# Fitting a minibinder to a tellurite resistance protein

This site poses a mixed chemical problem: hydrophobic side chains and prolines lie among charged residues, so a binder must cover nonpolar surface while accommodating nearby charges. The target is a tellurite resistance protein from Myxococcota, possibly a single domain of it. All structures and binding effects here are computed, not measured.

Target: MDVLPETVREVRATPVFDEITLPKGLRQSHRTRADTWGRIEVLEGRLRYVILEPEREEHELTPGAPGVITPGAAHEVVPLGPVRFRVVFLRAE

Starting binder, 86 residues: NMREKFKKIVEELLKEFGKIKTETEMKKFRARQNDEFEEENEDADFDDWLAVATFLQFLYQIWQEARKKGLGEAFKAFLKKLLKSL

Here is the predicted structure of the unmutated complex.
């Protein structure tokens, strides 16, 4: 899983989702813009984060262990029970 | 246009208002509306999707507060007023 560049800044965030409100579009690959990073912030519970490209990676996200979405990457998120999380989007200045 | 998408969401919430009694039912309504938006608008960009998700959270928060205070009729009246402004 990549590390966020130090030169990116937050531009917007999603609402907080839980295991019931999580839209299908976040479960399945949404490709971010080529210049847009994401940070998956878990507020409560556990979330499986699957990176599909270039190679399959699986990570367990928890409070204090965020996920990083690389621009244009295919990914999935899977709740591992009750969870609350949001996605923060970042771009280079 | 996004105004018409928001209008449709409010119309559907008004139609289902009497059937949505629990937080779980309202959460499922939120998820369904996001999914239907994606299915009906395959060409929509991510900013449009985010606007819909944000609008649904706004409605949920107001519904949640109204439910806590026993103000279901006031929430319904709010939705009708909101629909006229869209």
């Amino acid at each position: 899983m990549d590390v966020l560049p130090e030169t990116v800044r937050e531009v917007r965030a999603t609402p907080v989702f839980d295991e019931i409100t999580l839209p299908k579009g976040l479960r399945q690959s949404h490709r971010t813009r080529a210049d847009t990073w994401g940070r998956i912030e878990v507020l409560e519970g556990r979330l499986r984060y699957v990176i599909l490209e270039p190679e399959r990676e699986e990570h367990e996200l928890t409070p204090g262990a965020p996920g990083v979405i690389t621009p244009g990457a295919a990914h999935e998120v899977v709740p591992l029970g009750p969870v609350r999380f949001r996605v923060v989007f970042l771009r280079a200045e | 246009n996004m105004r018409e998408k928001f209008k449709k969401i409010v119309e559907e919430l008004l139609k289902e208002f009497g059937k949505i009694k629990t937080e779980t039912e309202m959460k499922k309504f939120r998820a369904r509306q996001n999914d239907e938006f994606e299915e009906e608008n395959e060409d929509a960009d991510f900013d449009d999707w985010l606007a819909v998700a944000t609008f649904l959270q706004f409605l949920y928060q107001i519904w949640q507060e109204a439910r806590k205070k026993g103000l279901g009729e006031a929430f319904k009246a709010f939705l009708k007023k909101l629909l006229k402004s869209l």

The binder meets the target through its second and third helices. Every change is made in the binder and judged against the current lead, initially the starting design.

## Trial 1: Tyr60 to Leu

Q: What does a smaller hydrophobic residue do in the third helix?

A: It gives a better predicted binder, which becomes the current lead. Neither residue steadily contacts the target, so the effect may be indirect. Binder Arg30 gains a hydrogen bond to the target's Val16 backbone.

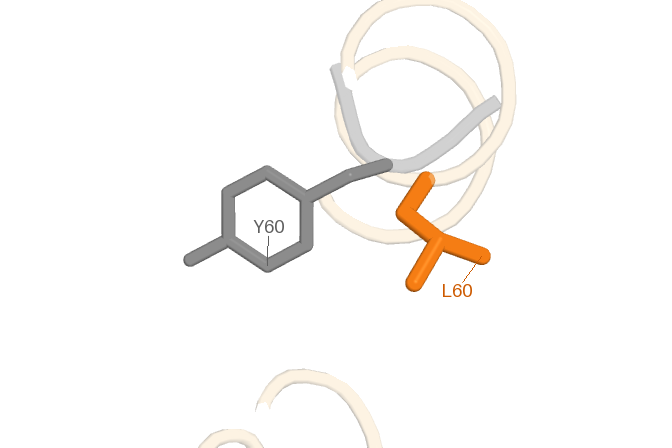
Tyr60 to Leu, with the old side chain gray and the new orange; target residues, blue in close-ups, are too distant to appear. Each close-up shows one of several predicted models, with close polar atoms joined by dashes; some don't hold up in repeat predictions, and the text doesn't count them.

## Trial 2: Lys28 to Arg, Phe46 to Tyr, Asp47 to Asn

Q: How do three conservative substitutions fare?

A: They bring a large predicted loss. Tyr46 adds contacts with target Arg33 and Arg91, but Asn47 forfeits the salt bridge to target Arg12. Position 28 still only grazes target Ile20. Binder Asn34 and Gln57 also lose interactions, and no single cause is isolated.

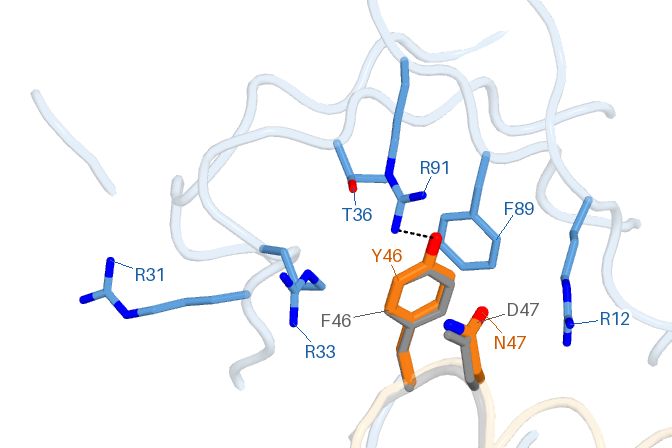
Phe46 to Tyr and Asp47 to Asn, with target Arg12, Arg33, Phe89 and Arg91.

## Trial 3: Ala31 to His, Phe46 to Tyr, Ala53 to Gly

Q: What follows from altering both interface helices?

A: The changes are predicted to weaken binding sharply. The original residues touch target Thr21, Phe89 and Pro15 respectively; the variant cannot be placed reliably. Glycine may destabilize its helix, though any of the three could be responsible.

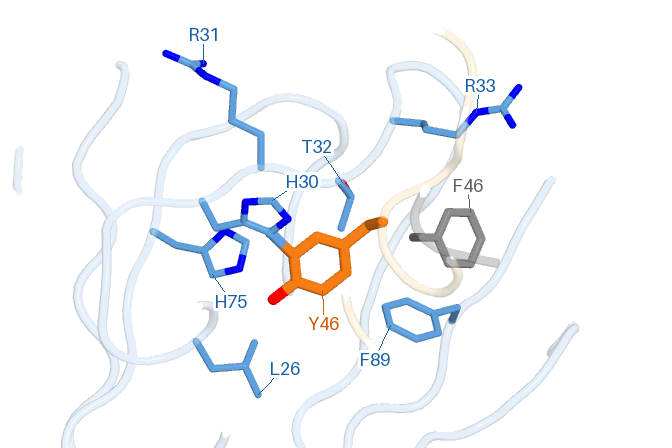
Phe46 to Tyr, with target Leu26, Arg33 and Phe89.

## Trial 4: Gly18 to Asp, Arg30 to Val, Gln57 to His

Q: What about one change in each helix?

A: The result is a predicted gain and becomes the current lead. Positions 30 and 57 give up hydrogen bonds to the target's Val16 backbone. His57 keeps target Pro15 and, along with binder Ala53, now meets target Phe17, which Val30 leaves. Binder Asp18 makes no steady contact. Ring packing may help, but credit cannot be divided.

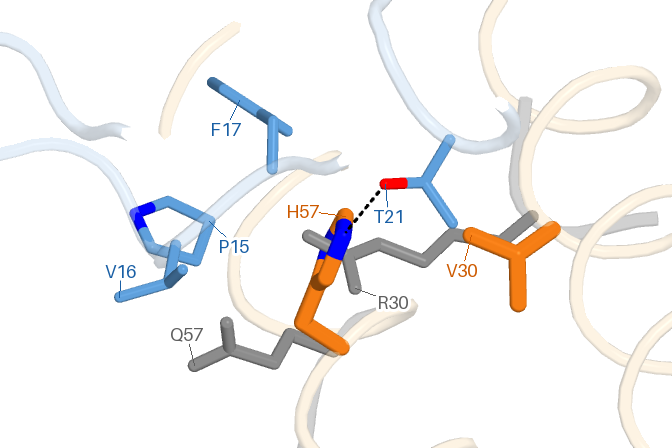
Gln57 to His and Arg30 to Val, with target Pro15, Val16, Phe17 and Thr21.

## Trial 5: Val30 to Ala, Phe46 to Ile

Q: What happens when two hydrophobic side chains shrink?

A: Predicted binding is about the same, and the current lead stays. Ala30 loses a faint contact with target Thr21, while Ile46 keeps target Phe89 but leaves Arg12. Position 46 apparently needs no aromatic ring.

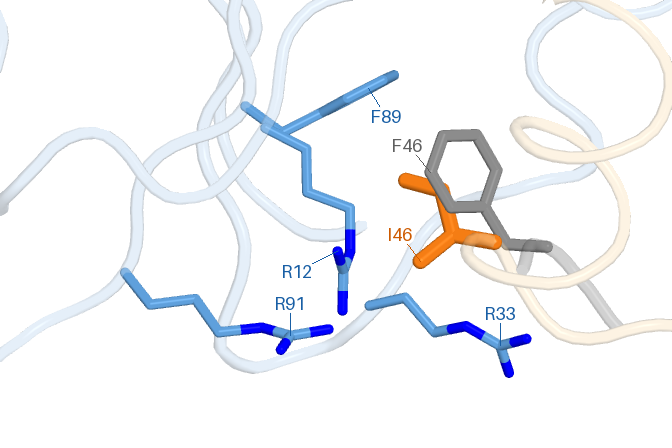
Phe46 to Ile, with target Arg12 and Phe89.

## Trial 6: Lys28 to Glu

Q: Does reversing this second-helix charge matter?

A: Predicted binding hardly moves, so the change is dropped. Both residues merely brush target Ile20, probably leaving the charge in solvent.

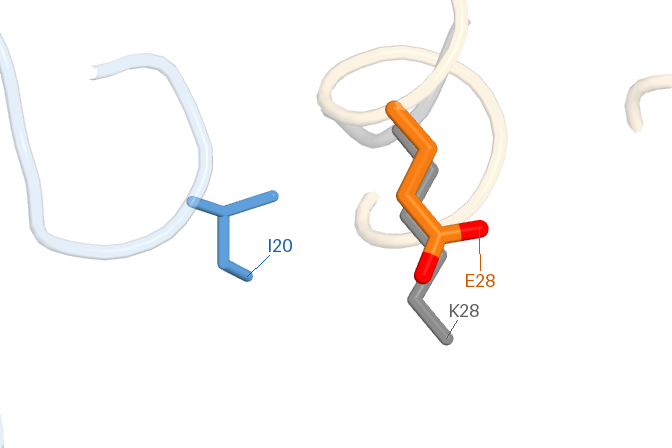
Lys28 to Glu, beside target Ile20.

## Trial 7: Lys27 to Ile, Glu39 to Asp, Leu60 to Gly

Q: How does the binder respond to three shorter side chains?

A: It is a far poorer predicted binder. In the current lead, Lys27 and Glu39 form salt bridges with target Asp18 and Lys24, and Leu60 grazes target Thr21. The variant has no dependable placement, so its contacts cannot assign blame.

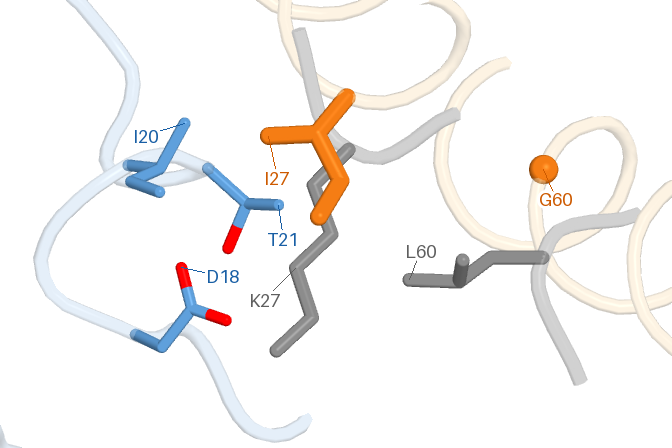
Lys27 to Ile and Leu60 to Gly, with target Asp18, Ile20 and Thr21.

## Trial 8: Lys27 to Thr

Q: What if position 27 changes alone?

A: A large predicted loss follows, again without a trustworthy bound arrangement. Lysine lies along target Ile20 and Thr21 while pairing with target Asp18. Short, branched threonine probably cannot replace that reach.

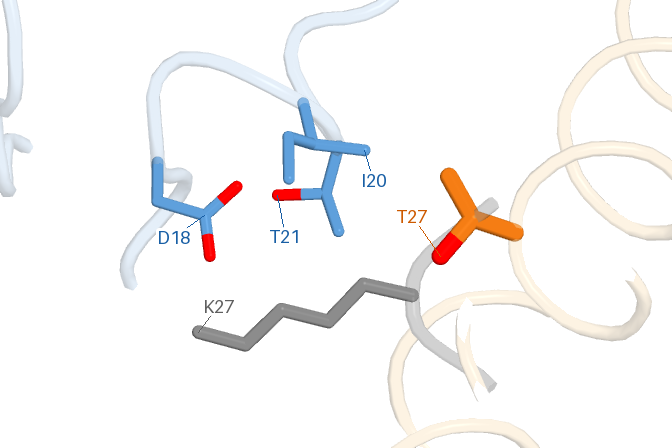
Lys27 to Thr, with target Asp18, Ile20 and Thr21.

## Trial 9: Phe46 to Ile, His57 to Asn, Gln64 to Leu

Q: What comes of three third-helix changes?

A: Predicted binding stays level, and none is kept. Ile46 retains target Phe89, Asn57 keeps target Pro15 but loses Phe17, and position 64 remains off the interface. The histidine ring seems dispensable in this combination.

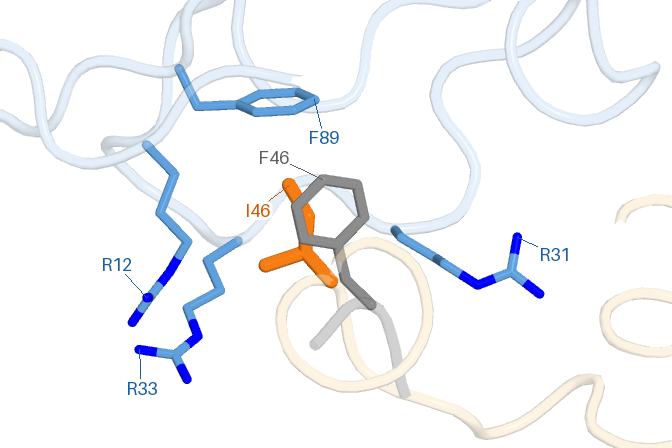
Phe46 to Ile, with target Arg12, Arg33 and Phe89.

## Trial 10: Leu13 to Ala

Q: Does trimming a first-helix side chain register?

A: There is no clear predicted effect, and the current lead stands. Neither residue has a lasting target contact.

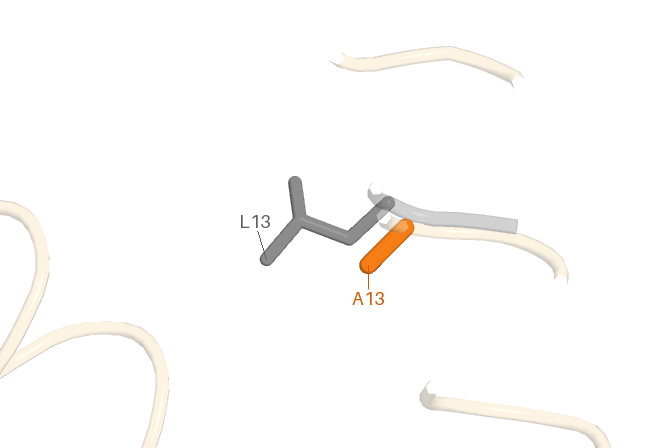
Leu13 to Ala, with no target residue near enough to draw.

## Trial 11: Ala31 to Thr, Asp47 to Thr

Q: How do two threonines fare?

A: The pair is neutral for predicted binding and is not adopted. Thr31 trades contact with target Thr21 for a hydrogen bond to the target's Ile20 backbone, while Thr47 loses the bridge to target Arg12. Either these offset each other or neither matters much.

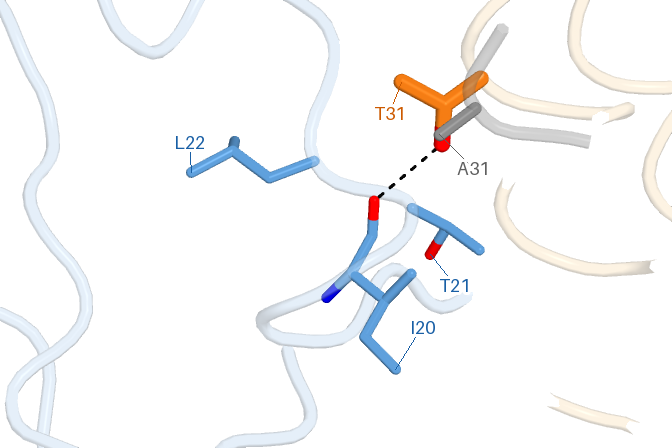
Ala31 to Thr, with target Ile20, Thr21 and Leu22.

## Trial 12: Ala31 to Phe, Glu38 to Leu, Phe46 to Trp

Q: What does more hydrophobic bulk do?

A: It is predicted to weaken binding. Phe31 spreads across target Thr21 to Lys24, and Trp46 keeps target Phe89 but leaves Arg12. Leu38 touches target Pro23 but cannot make glutamate's hydrogen bond to the target's Gly25 backbone. Added packing may not repay that lost bond.

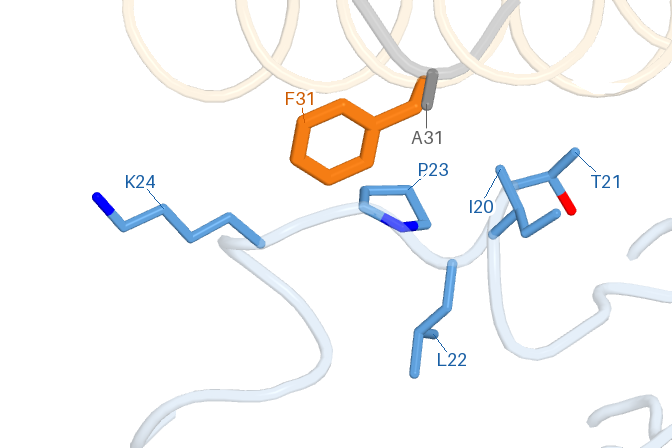
Ala31 to Phe, with target Thr21, Leu22, Pro23 and Lys24.

## Trial 13: Val30 to Phe

Q: What about one aromatic ring in the second helix?

A: This is a poorer predicted binder. Phe30 loses valine's light touch on target Thr21, and binder Trp49 and Ala53 lose target Phe17. The rigid ring may disturb how the helices sit.

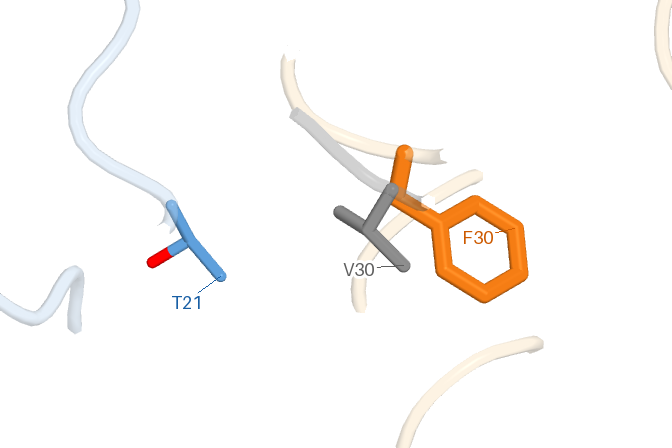
Val30 to Phe, near target Thr21.

## Trial 14: Phe46 to Glu, Ala53 to Thr

Q: How do two more polar residues fare in the third helix?

A: They are predicted to strengthen binding, and this becomes the current lead. Position 46 leaves target Arg12 and Phe89, forming a salt bridge with target Arg91 and a hydrogen bond to the target's Arg33 backbone. Thr53 keeps target Pro15 but loses Phe17. An acid plausibly suits this arginine-rich patch, though neither change is tested alone.

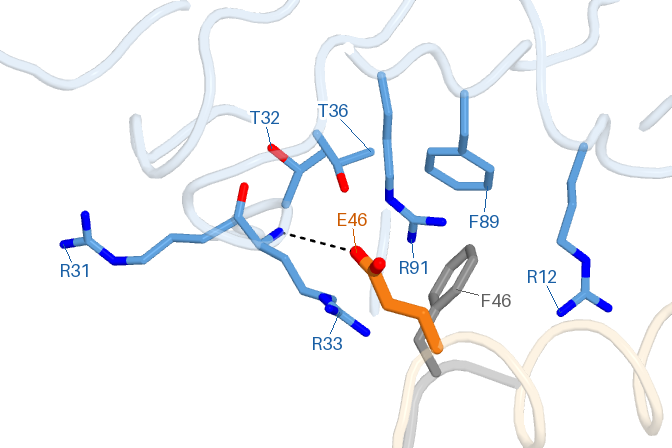
Phe46 to Glu, with target Arg12, Arg33, Phe89 and Arg91.

## Trial 15: Lys27 to Glu, Asp35 to Glu, Glu46 to Asp

Q: What follows from one charge reversal and two acid swaps?

A: The outcome is a predicted loss. Glu27 still lies against target Ile20 and Thr21 but brings negative charge near target Asp18. Shorter Asp46 misses target Arg91. Glu35 bridges to target Lys24, while its backbone hydrogen bond and binder Glu39's bridge disappear. Repulsion and lost reach may both contribute.

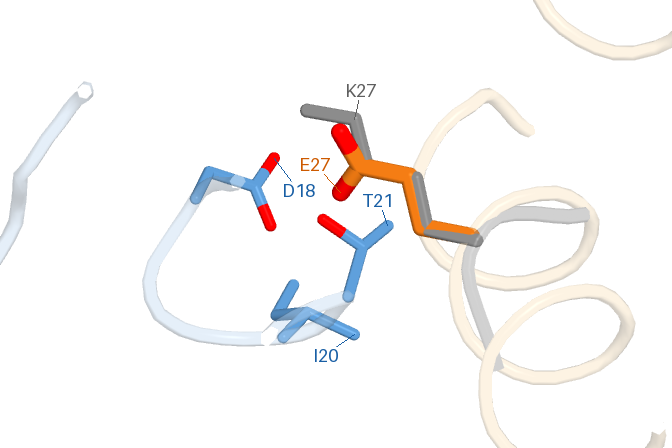
Lys27 to Glu, with target Asp18, Ile20 and Thr21.

## Trial 16: Lys5 to Val, Lys21 to Arg

Q: Do changes in the first helix and following loop matter?

A: Predicted binding is essentially unchanged, and both are set aside. Neither position steadily meets the target, before or after.

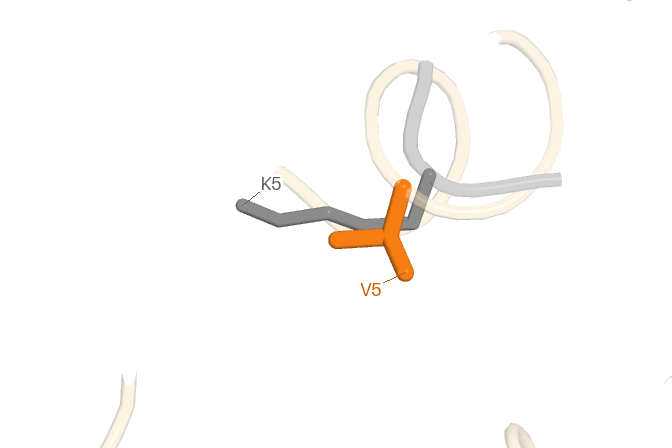
Lys5 to Val, with no target residue within drawing range.

## Trial 17: Glu42 to Pro

Q: What does proline do between the interface helices?

A: It makes little predicted difference, leaving the current lead in place. Neither residue engages the target, although binder Glu46 loses its hydrogen bond to the target's Arg33 backbone.

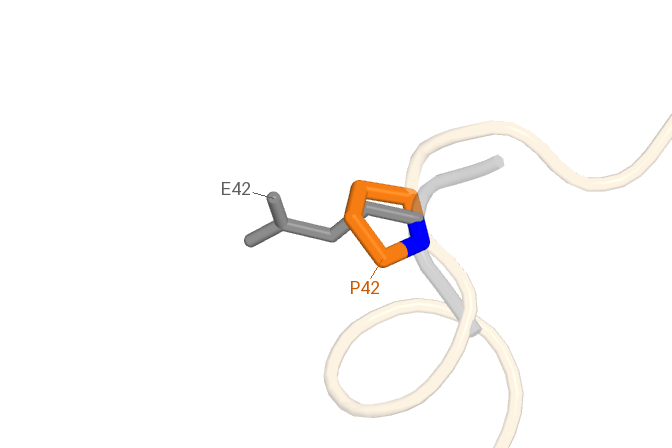
Glu42 to Pro, with no nearby target residue drawn.

## Trial 18: Val30 to Ser, Asn34 to Leu, Asp47 to Glu

Q: How does this mix of size and polarity changes fare?

A: It yields a much poorer predicted binder. Yet Leu34 keeps target Pro23 and Glu47 keeps the bridge to target Arg12. Ser30 drifts from target Thr21 and binder His57 loses target Phe17, but these contacts do not explain so large a loss.

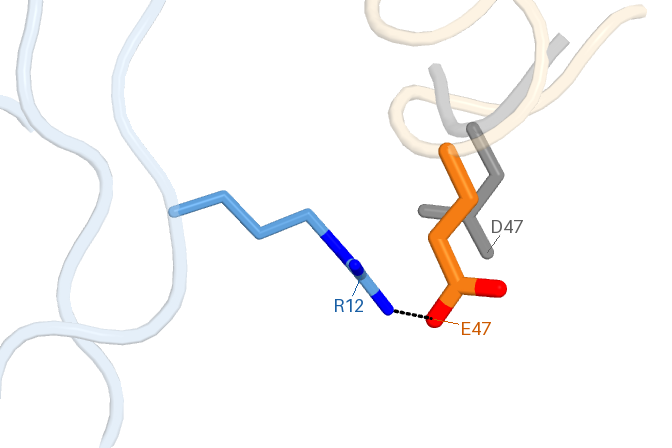
Asp47 to Glu, beside target Arg12.

## The resulting design

The design from trial 14 is the best overall, a far better predicted binder than the start. It carries Gly18 to Asp, Arg30 to Val, Phe46 to Glu, Ala53 to Thr, Gln57 to His and Tyr60 to Leu.

Final binder: NMREKFKKIVEELLKEFDKIKTETEMKKFVARQNDEFEEENEDADEDDWLAVTTFLHFLLQIWQEARKKGLGEAFKAFLKKLLKSL

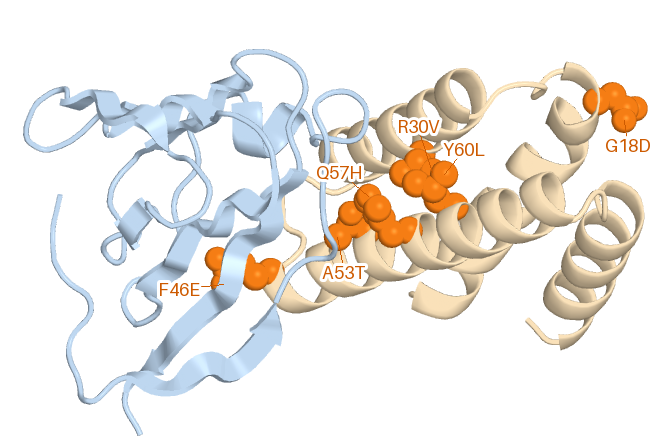
The final complex, with the target pale blue, the binder pale orange and changed side chains as orange spheres.

## What this target wants

The predictions favor long, positive Lys27 beside target Asp18, Ile20 and Thr21, and an acid with glutamate's reach at binder position 46, facing target Arg91. Binder Asp35, Glu38 and Glu39 supply acidic partners for target Lys24 and the Gly25 backbone, while Asp47's bridge to target Arg12 appears more negotiable.

Binder Trp49 and Leu50, never varied, provide hydrophobic cover, with Trp49 spanning target Thr14, Phe17, Pro23 and Leu26. Modest side chains complete the fit: binder Ala31 on target Thr21, Asn34 on Pro23, and Thr53 and His57 on Pro15.

The predictions disfavor replacing Lys27 or putting phenylalanine at binder position 30. Less certainly, because they appear only in combinations, they argue against rings at 31, tyrosine, tryptophan or aspartate at 46, and glycine at 53 or 60.